Mutating a helical minibinder against ribosome-binding factor A

The target is ribosome-binding factor A from Thermodesulfobacteriaceae, a bacterial protein that helps the small ribosomal subunit mature. The site runs along the last helix of the sequence shown, where hydrophobic side chains lie between charged ones, and extends onto neighbouring strands. All structures and effects reported here come from computation and, though plausible, have not been checked by experiment.

Target sequence: MSYRSKKVASLLQEVISEIIMHELNDPALKQFITITEVKIGEDLKKAIIYFTVYEGDIKEVEKALNRAKGYIKKLLGEKITLKYLPDIEFRQDDKLEKEKRLDELFAKISKKL

Starting binder: SLSPAERRSLARISEAARRAYRSRKREFRENEEENSEEMREGYLAFLDMLIEILEAILAALNQ

Predicted structure:
Amino acid sequence: MSYRSKKVASLLQEVISEIIMHELNDPALKQFITITEVKIGEDLKKAIIYFTVYEGDIKEVEKALNRAKGYIKKLLGEKITLKYLPDIEFRQDDKLEKEKRLDELFAKISKKL
Amino acid sequence: SLSPAERRSLARISEAARRAYRSRKREFRENEEENSEEMREGYLAFLDMLIEILEAILAALNQ
């Protein structure tokens, strides 16, 4: 695991969070969106940006974010000095949704026992 | 309907699943920055397996 990849991932997480919060006008993105993880390959060519939403349709948000990824990459270029900016793709953080479902199931089972 | 022995068995399976979940979640979170995409996919598959098990238990308890 590259130290450089980890540093780039942390930087992307910070700056993309700022961009989503303050610089996008799509109504589907006018809600609280949290970037939870950034995974970047060793060659730094592609980054997967994992996110969740507080409320709302996470599939609609995923679609809107990916529609905006070219613009987000442009803003990243204006805010970050990297030799090569990775291509970005947004994905739902399924980890958090599955953990929430497990917690709900454990609770329901406890009530039935 | 379930016998008392069957209910105890399902309770033991549920508790074992909870312990496995807590242990695996802790391990994954402690190494989060170093987890590969492959390790993330393995964790998601583990969660899916537990969800299937618990859904089956809940279905049996709801009979």
């Amino acid at each position: 695991m590259s130290y450089r990849s980890k540093k780039v991932a942390s930087l992307l997480q910070e700056v993309i969070s700022e961009i989503i919060m303050h610089e996008l006008n799509d109504p589907a993105l006018k809600q609280f969106i949290t970037i939870t993880e950034v995974k970047i390959g060793e060659d730094l060519k592609k980054a997967i940006i994992y996110f969740t939403v507080y409320e709302g349709d996470i599939k609609e948000v995923e679609k809107a974010l990916n529609r905006a990824k070219g613009y987000i990459k442009k803003l990243l270029g204006e805010k970050i000095t990297l030799k090569y900016l990775p291509d970005i793709e947004f994905r739902q953080d399924d980890k958090l949704e599955k953990e929430k479902r497990l917690d709900e199931l454990f609770a329901k089972i406890s009530k039935k026992l | 309907s379930l016998s008392p022995a069957e209910r105890r068995s399902l309770a033991r399976i549920s508790e074992a699943a909870r312990r496995a979940y807590r242990s695996r979640k802790r391990e994954f979170r402690e190494n989060e920055e170093e987890n590969s995409e492959e390790m993330r996919e393995g964790y998601l598959a583990f969660l899916d397996m537990l969800i299937e098990i618990l859904e089956a238990i809940l279905a049996a308890l709801n009979q």

The binder has two helices joined by a short loop. Helix 2 lays leucines and isoleucines along target L102, L105 and I109, helix 1 covers target F106, and the region around the loop makes mostly polar contacts. Residues belong to the binder unless marked as the target's. Each variant is made from and compared with the incumbent, the best design so far, which at first is the starting binder.

Variant 1 carries S14T and E33K, both in helix 1. Predicted binding is about the same. The extra methyl group of T14 settles against target F106 and I109, which serine only grazes, while K33 gives up a faint contact with target K6. Neither mutation is kept.

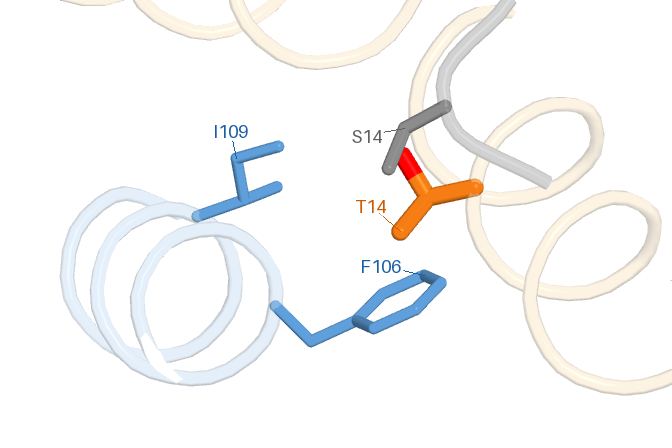
S14T beside target F106 and I109, with the old side chain gray, the new one orange and target residues blue. In every panel, a dashed line is a polar contact in that particular model; the discussion ignores those that don't recur across predictions.

Variant 2 combines K25R, R29L, E37D and N62L, and the predicted effect is neutral. The salt bridge to target E99 passes from position 29 to R25. The shorter D37 leaves target Y50 and R91 to pair with target K39, and L62 rests against target K112 without the former hydrogen bond. E32 and E34 also lose their salt bridges. Gains may offset losses, and the incumbent stays.

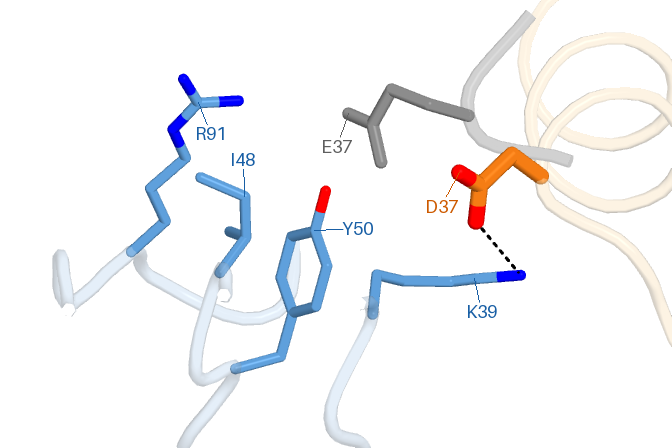
E37D among target K39, I48, Y50 and R91.

With K25R and I51T, variant 3 leaves computed binding about level. R25 lies against target E99 as the lysine does. In helix 2, I51 fits among target K98, R101, L102 and L105, whereas the smaller threonine only brushes the leucines. The contacts do not explain why this loss is tolerated. The variant is set aside.

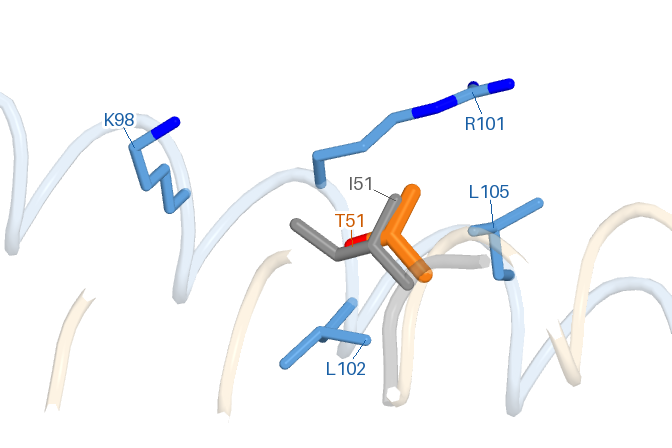
I51T facing target K98, R101, L102 and L105.

Variant 4 introduces N35S and L50M. Predicted binding is far weaker, and both are discarded. In the incumbent, loop residue N35 makes a backbone hydrogen bond to target K39, and L50 touches target L102. The variant cannot be placed reliably on the target, so its contacts are unknown. An altered loop shape or disturbed helix packing could be responsible.

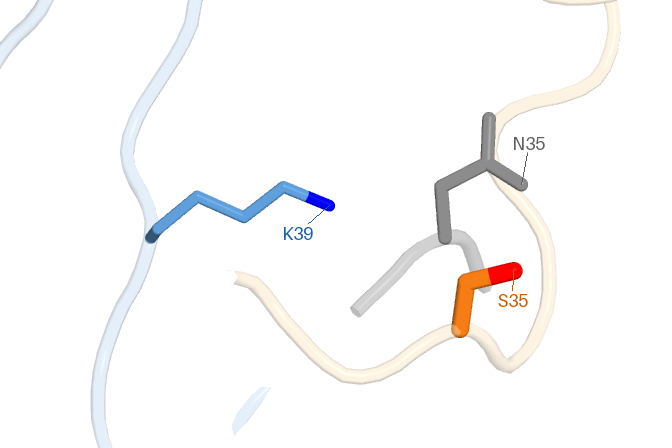
N35S near target K39, with the variant laid onto the incumbent's pose.

Variant 5 has S14L, E32M, E37N and I57L, with little change in predicted binding. L14 reaches target F106, I109 and S110, and L57 keeps the contact with target I109. M32 removes a negative charge from beside target E37 but forfeits the salt bridge to target K95, while N37 loses the bonds to target Y50 and R91. Added hydrophobic contact may balance the polar losses. Nothing is carried forward.

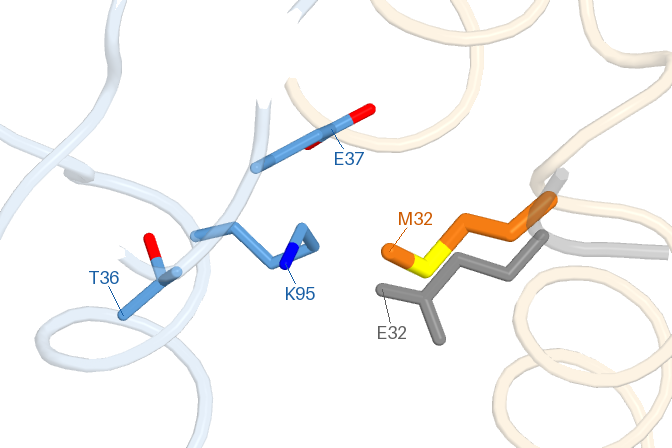
E32M next to target T36, E37 and K95.

Y21H and L58E make up variant 6, where computed binding holds steady. H21 hydrogen-bonds to target E99 and still meets target L102, but no longer covers target F106. E58 exchanges nonpolar contact with target K108 and I109 for a salt bridge to that lysine. Polar side chains seem acceptable here when they find partners, but the incumbent remains.

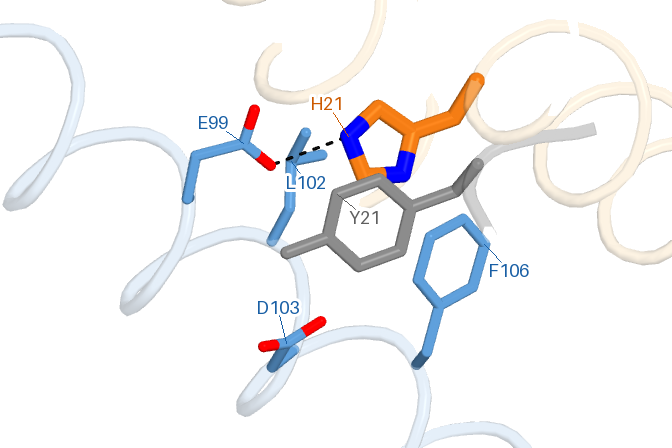
Y21H with target E99, L102, D103 and F106.

Variant 7 pairs Y43H with L61I. The predicted effect is negligible, and neither is retained. H43 stays against target K95 but lacks the tyrosine's hydrogen bond to target E99. Near the end of helix 2, I61 meets target I109, K112 and L113 just as leucine does, as suits a swap between similar hydrophobic side chains.

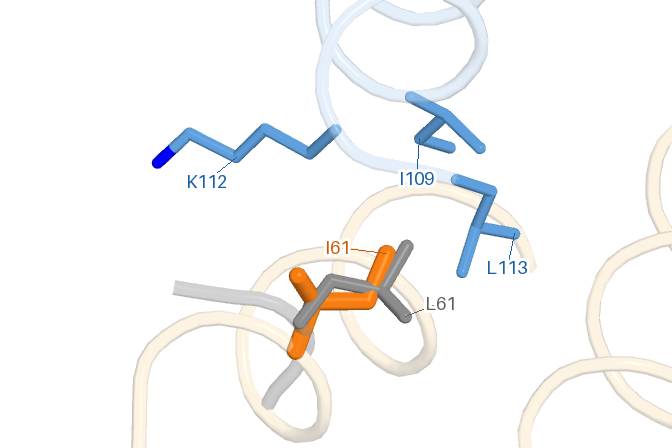
L61I beside target I109, K112 and L113.

In variant 8, E55G and L58F leave predicted binding essentially unchanged. Glycine gives up the salt bridge to target R101 and most of the contact with target L105. The larger F58 keeps target K108 and I109 and extends to target K112, which may compensate. The incumbent stands.

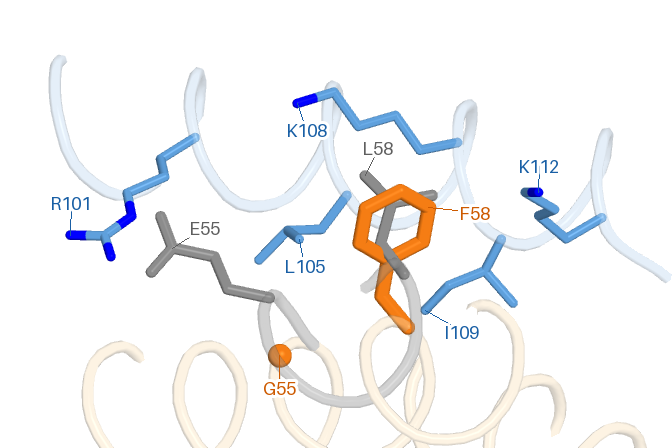
L58F and E55G along target R101, L105, K108, I109 and K112.

Variant 9 brings Y21F, K25Q, S36T and R40Y. Computed binding scarcely moves. F21 and Q25 preserve their predecessors' contacts, and T36 makes no lasting contact. R40 forms salt bridges with target E37 and D93 but sits near the positive target K95; Y40 avoids that repulsion, stays against target Y50 and hydrogen-bonds to target D93. Nearby, E41 takes over the hydrogen bond to target Y50 from binder E37. This rearrangement is not adopted.

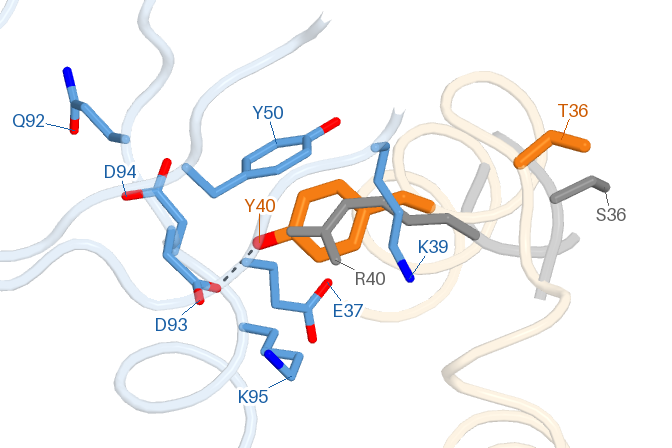
R40Y and S36T with target E37, K39, Y50, D93 and K95.

Variant 10 contains E32R, L47F, L50I and N62V, and predicted binding is comparable to the incumbent's. R32 has no stable partner, so the attraction to target K95 and the repulsion from target E37 disappear together. F47 adds contact with target E99, I50 stays on target L102, and V62 touches target K112 without a hydrogen bond. All four are dropped.

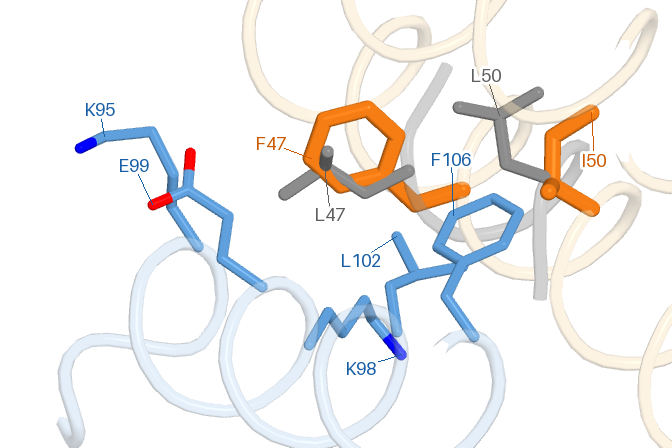
L47F and L50I facing target K98, E99, L102 and F106.

For variant 11, with R7M, K25R, E33I and L58F, the predicted effect is neutral. M7 trades a hydrogen bond to the backbone of target K112 for hydrophobic contact with target L113. R25 remains by target E99, I33 has no steady partner, and F58 again reaches target K112. The added bulk brings no evident benefit in this combination, so the starting binder continues as incumbent.

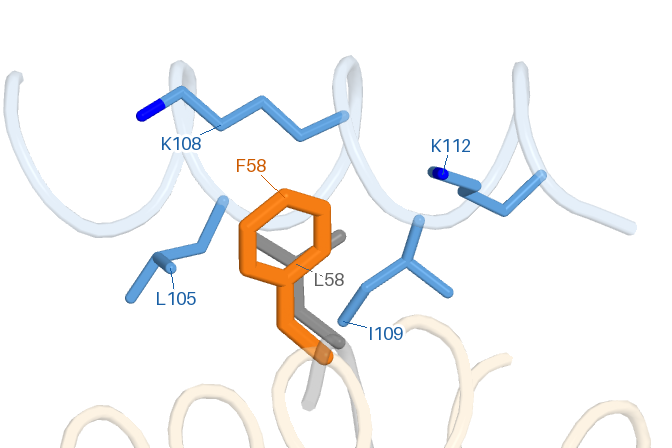
L58F near target L105, K108, I109 and K112.

Variant 12 combines Y21F, F28Y, E32R and R40Y. Predicted binding is stronger, and it becomes the incumbent. F21 keeps the ring contacts with target E99, L102 and F106. Y28 still lies against target K95 and now hydrogen-bonds to target E37. R32 rests against that same glutamate, replacing a like charge, and makes a backbone hydrogen bond to target K39. Y40 nestles among target E37, Y50 and D93, hydrogen-bonding to target D93 and the backbone of target D94.

The mutations at 28, 32 and 40 converge on target E37, which suggests that they work together. Only F28Y has not already appeared in a neutral variant, but it is not tested alone and cannot take sole credit.

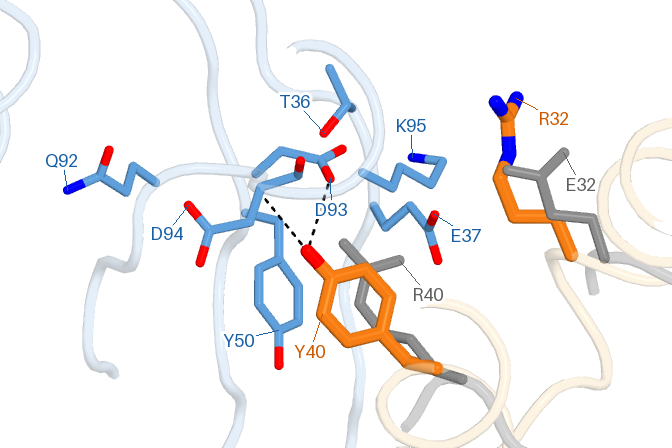
R40Y and E32R around target E37, Y50, D93, D94 and K95.

Variant 13 applies Y28M and L61W, and computed binding goes down. M28 loses the tyrosine's hold on target E37 and K95, while W61 meets the same residues as leucine. The R7 hydrogen bond to target K112 and the R29 salt bridge to target E99 also vanish. Losing Y28 is a plausible cause, though the bulky tryptophan may contribute. The incumbent is kept.

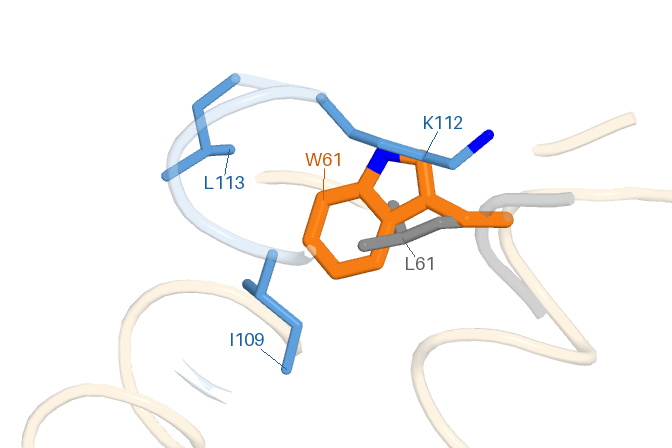
L61W against target I109, K112 and L113.

Variant 14 carries E27S and E41Q. The predicted effect is positive, and both join the incumbent. Position 27 makes no lasting target contact before or after, and position 41 only skims target Y50 either way, although binder E37 gains closer contact with that ring. The contacts explain little. Removing two negative charges might ease the approach to the acidic part of the site.

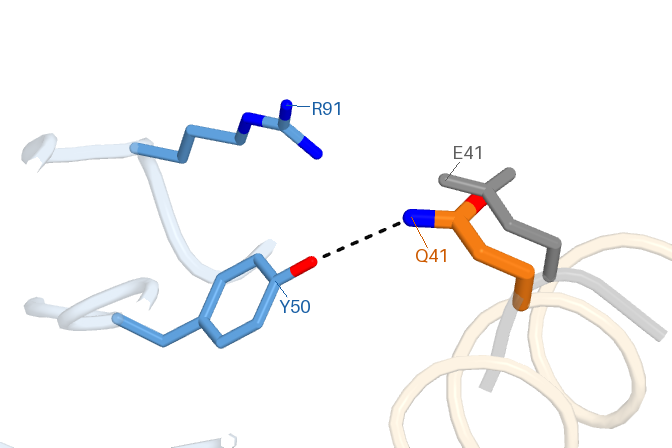
E41Q near target Y50 and R91.

With R29N, Q41M, L47Y and I51F, variant 15 has much weaker predicted binding and is rejected. N29 loses the salt bridge to target E99, and M41 remains marginal. Y47 gains a hydrogen bond to target E99 as Y43 loses its own, while F51 keeps the isoleucine's neighbours. Y40 also loses packing against target D93. Two new rings in the middle of the interface may crowd it, although a ring at 47 is tolerated in variant 10.

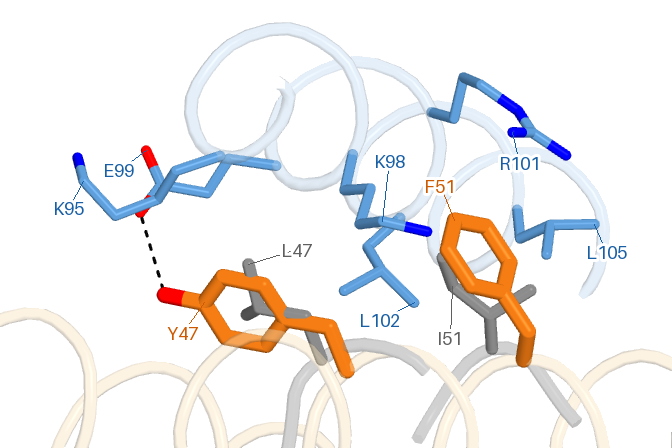
I51F and L47Y among target K98, E99, R101, L102 and L105.

Variant 16 introduces R18Y and Y43W. Computed binding goes down sharply, so neither is kept. Y18 contacts target F106 as arginine does. W43 retains target K95 and the hydrogen bond to target E99, but lies less closely against that glutamate, and the R29 salt bridge to it is lost. These modest changes do not readily account for so large a drop.

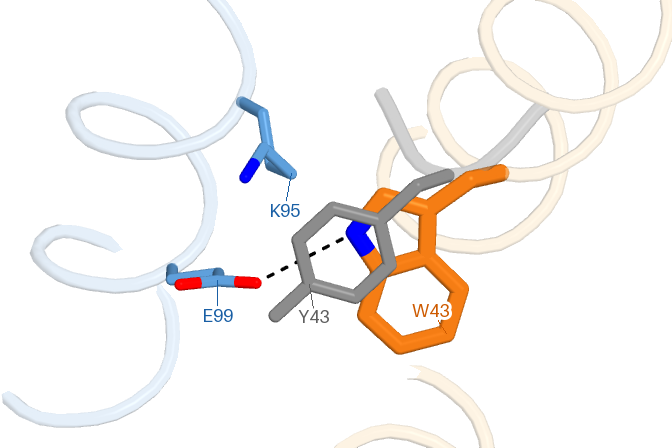
Y43W beside target K95 and E99.

R18Q and L61V, in variant 17, make no real difference to predicted binding. Q18 still leans on target F106, suggesting that this contact needs no positive charge. The smaller V61 lets go of target I109 but holds target K112 and L113, where N62 and R7 add contact. The incumbent is unchanged.

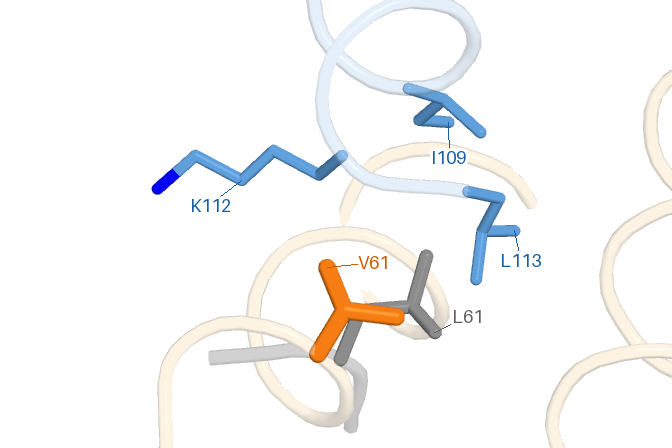
L61V with target I109, K112 and L113.

Variant 18 pairs K25R with E33Q, and computed binding stays about where it is. Arginine again stands in for lysine against target E99. Q33, like the glutamate, only grazes target M1 and K6, and adds a light touch on target S10. Both positions appear permissive, and neither mutation is taken up.

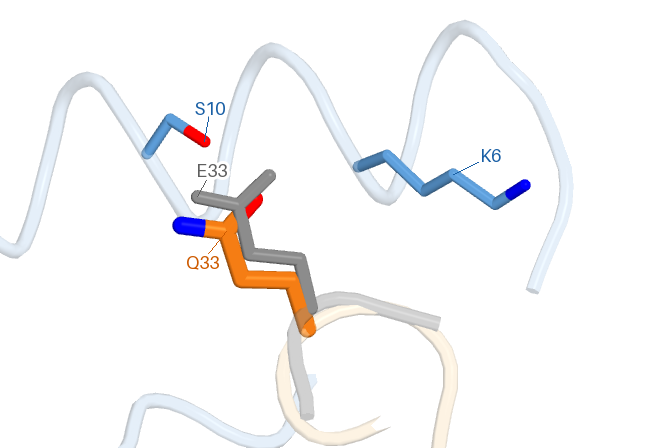
E33Q near target K6 and S10.

Variant 19 has F21I, N35W, L58W and N62Y. The predicted effect is strongly negative, and the incumbent stays. I21 loses contact with target E99, while W35 preserves the backbone hydrogen bond to target K39. W58 spreads onto target K112, and Y62 lacks the asparagine's hydrogen bond to it. Elsewhere, A11 parts from target L113, Y40 parts from target E37, and R29 loses its salt bridge. Such scattered losses suggest a shifted fit, with no single mutation identifiable as the cause.

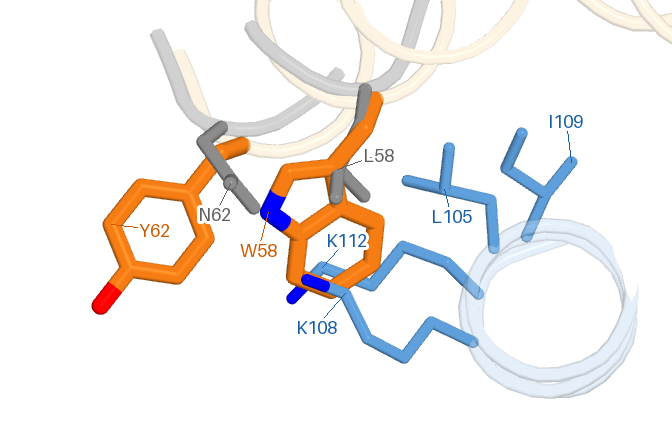
L58W and N62Y along target L105, K108, I109 and K112.

The best design overall is variant 14, whose predicted binding is far stronger than the starting binder's. It carries Y21F, E27S, F28Y, E32R, R40Y and E41Q.

Final binder: SLSPAERRSLARISEAARRAFRSRKRSYRENREENSEEMYQGYLAFLDMLIEILEAILAALNQ

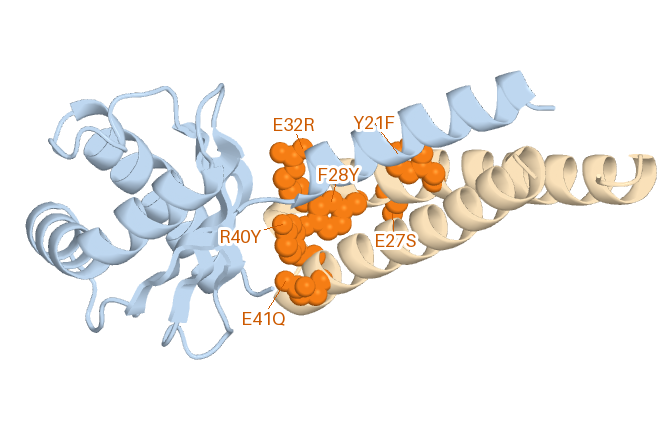
The whole final complex, with the target pale blue, the binder pale orange and side chains that differ from the start as orange spheres.

Against this target, the predictions favor a hydrophobic face along target L102, L105, F106 and I109. Medium-sized aliphatic side chains at binder positions 47, 50, 51, 54, 57, 58 and 61 supply it, together with a ring at 21. Polar partners line its edges: D48 for target K98, E55 for target R101, and R29 and Y43 for target E99. The R29 salt bridge is missing in several variants with weaker predicted binding, though its loss is tolerated where R25 replaces it.

Near the strands, the predictions favor Y28, R32 and Y40 as a group, offering rings, hydrogen-bond donors and a positive charge to the acidic patch at target E37 and D93. They also favor the uncharged polar pair S27 and Q41. Positions 14, 25 and 33 accept the substitutions tried. The changes to avoid, each seen only in combination, are removing Y28, pairing N35S with L50M, and adding several large aromatic side chains at once along the target helix, where extra bulk never improves predicted binding.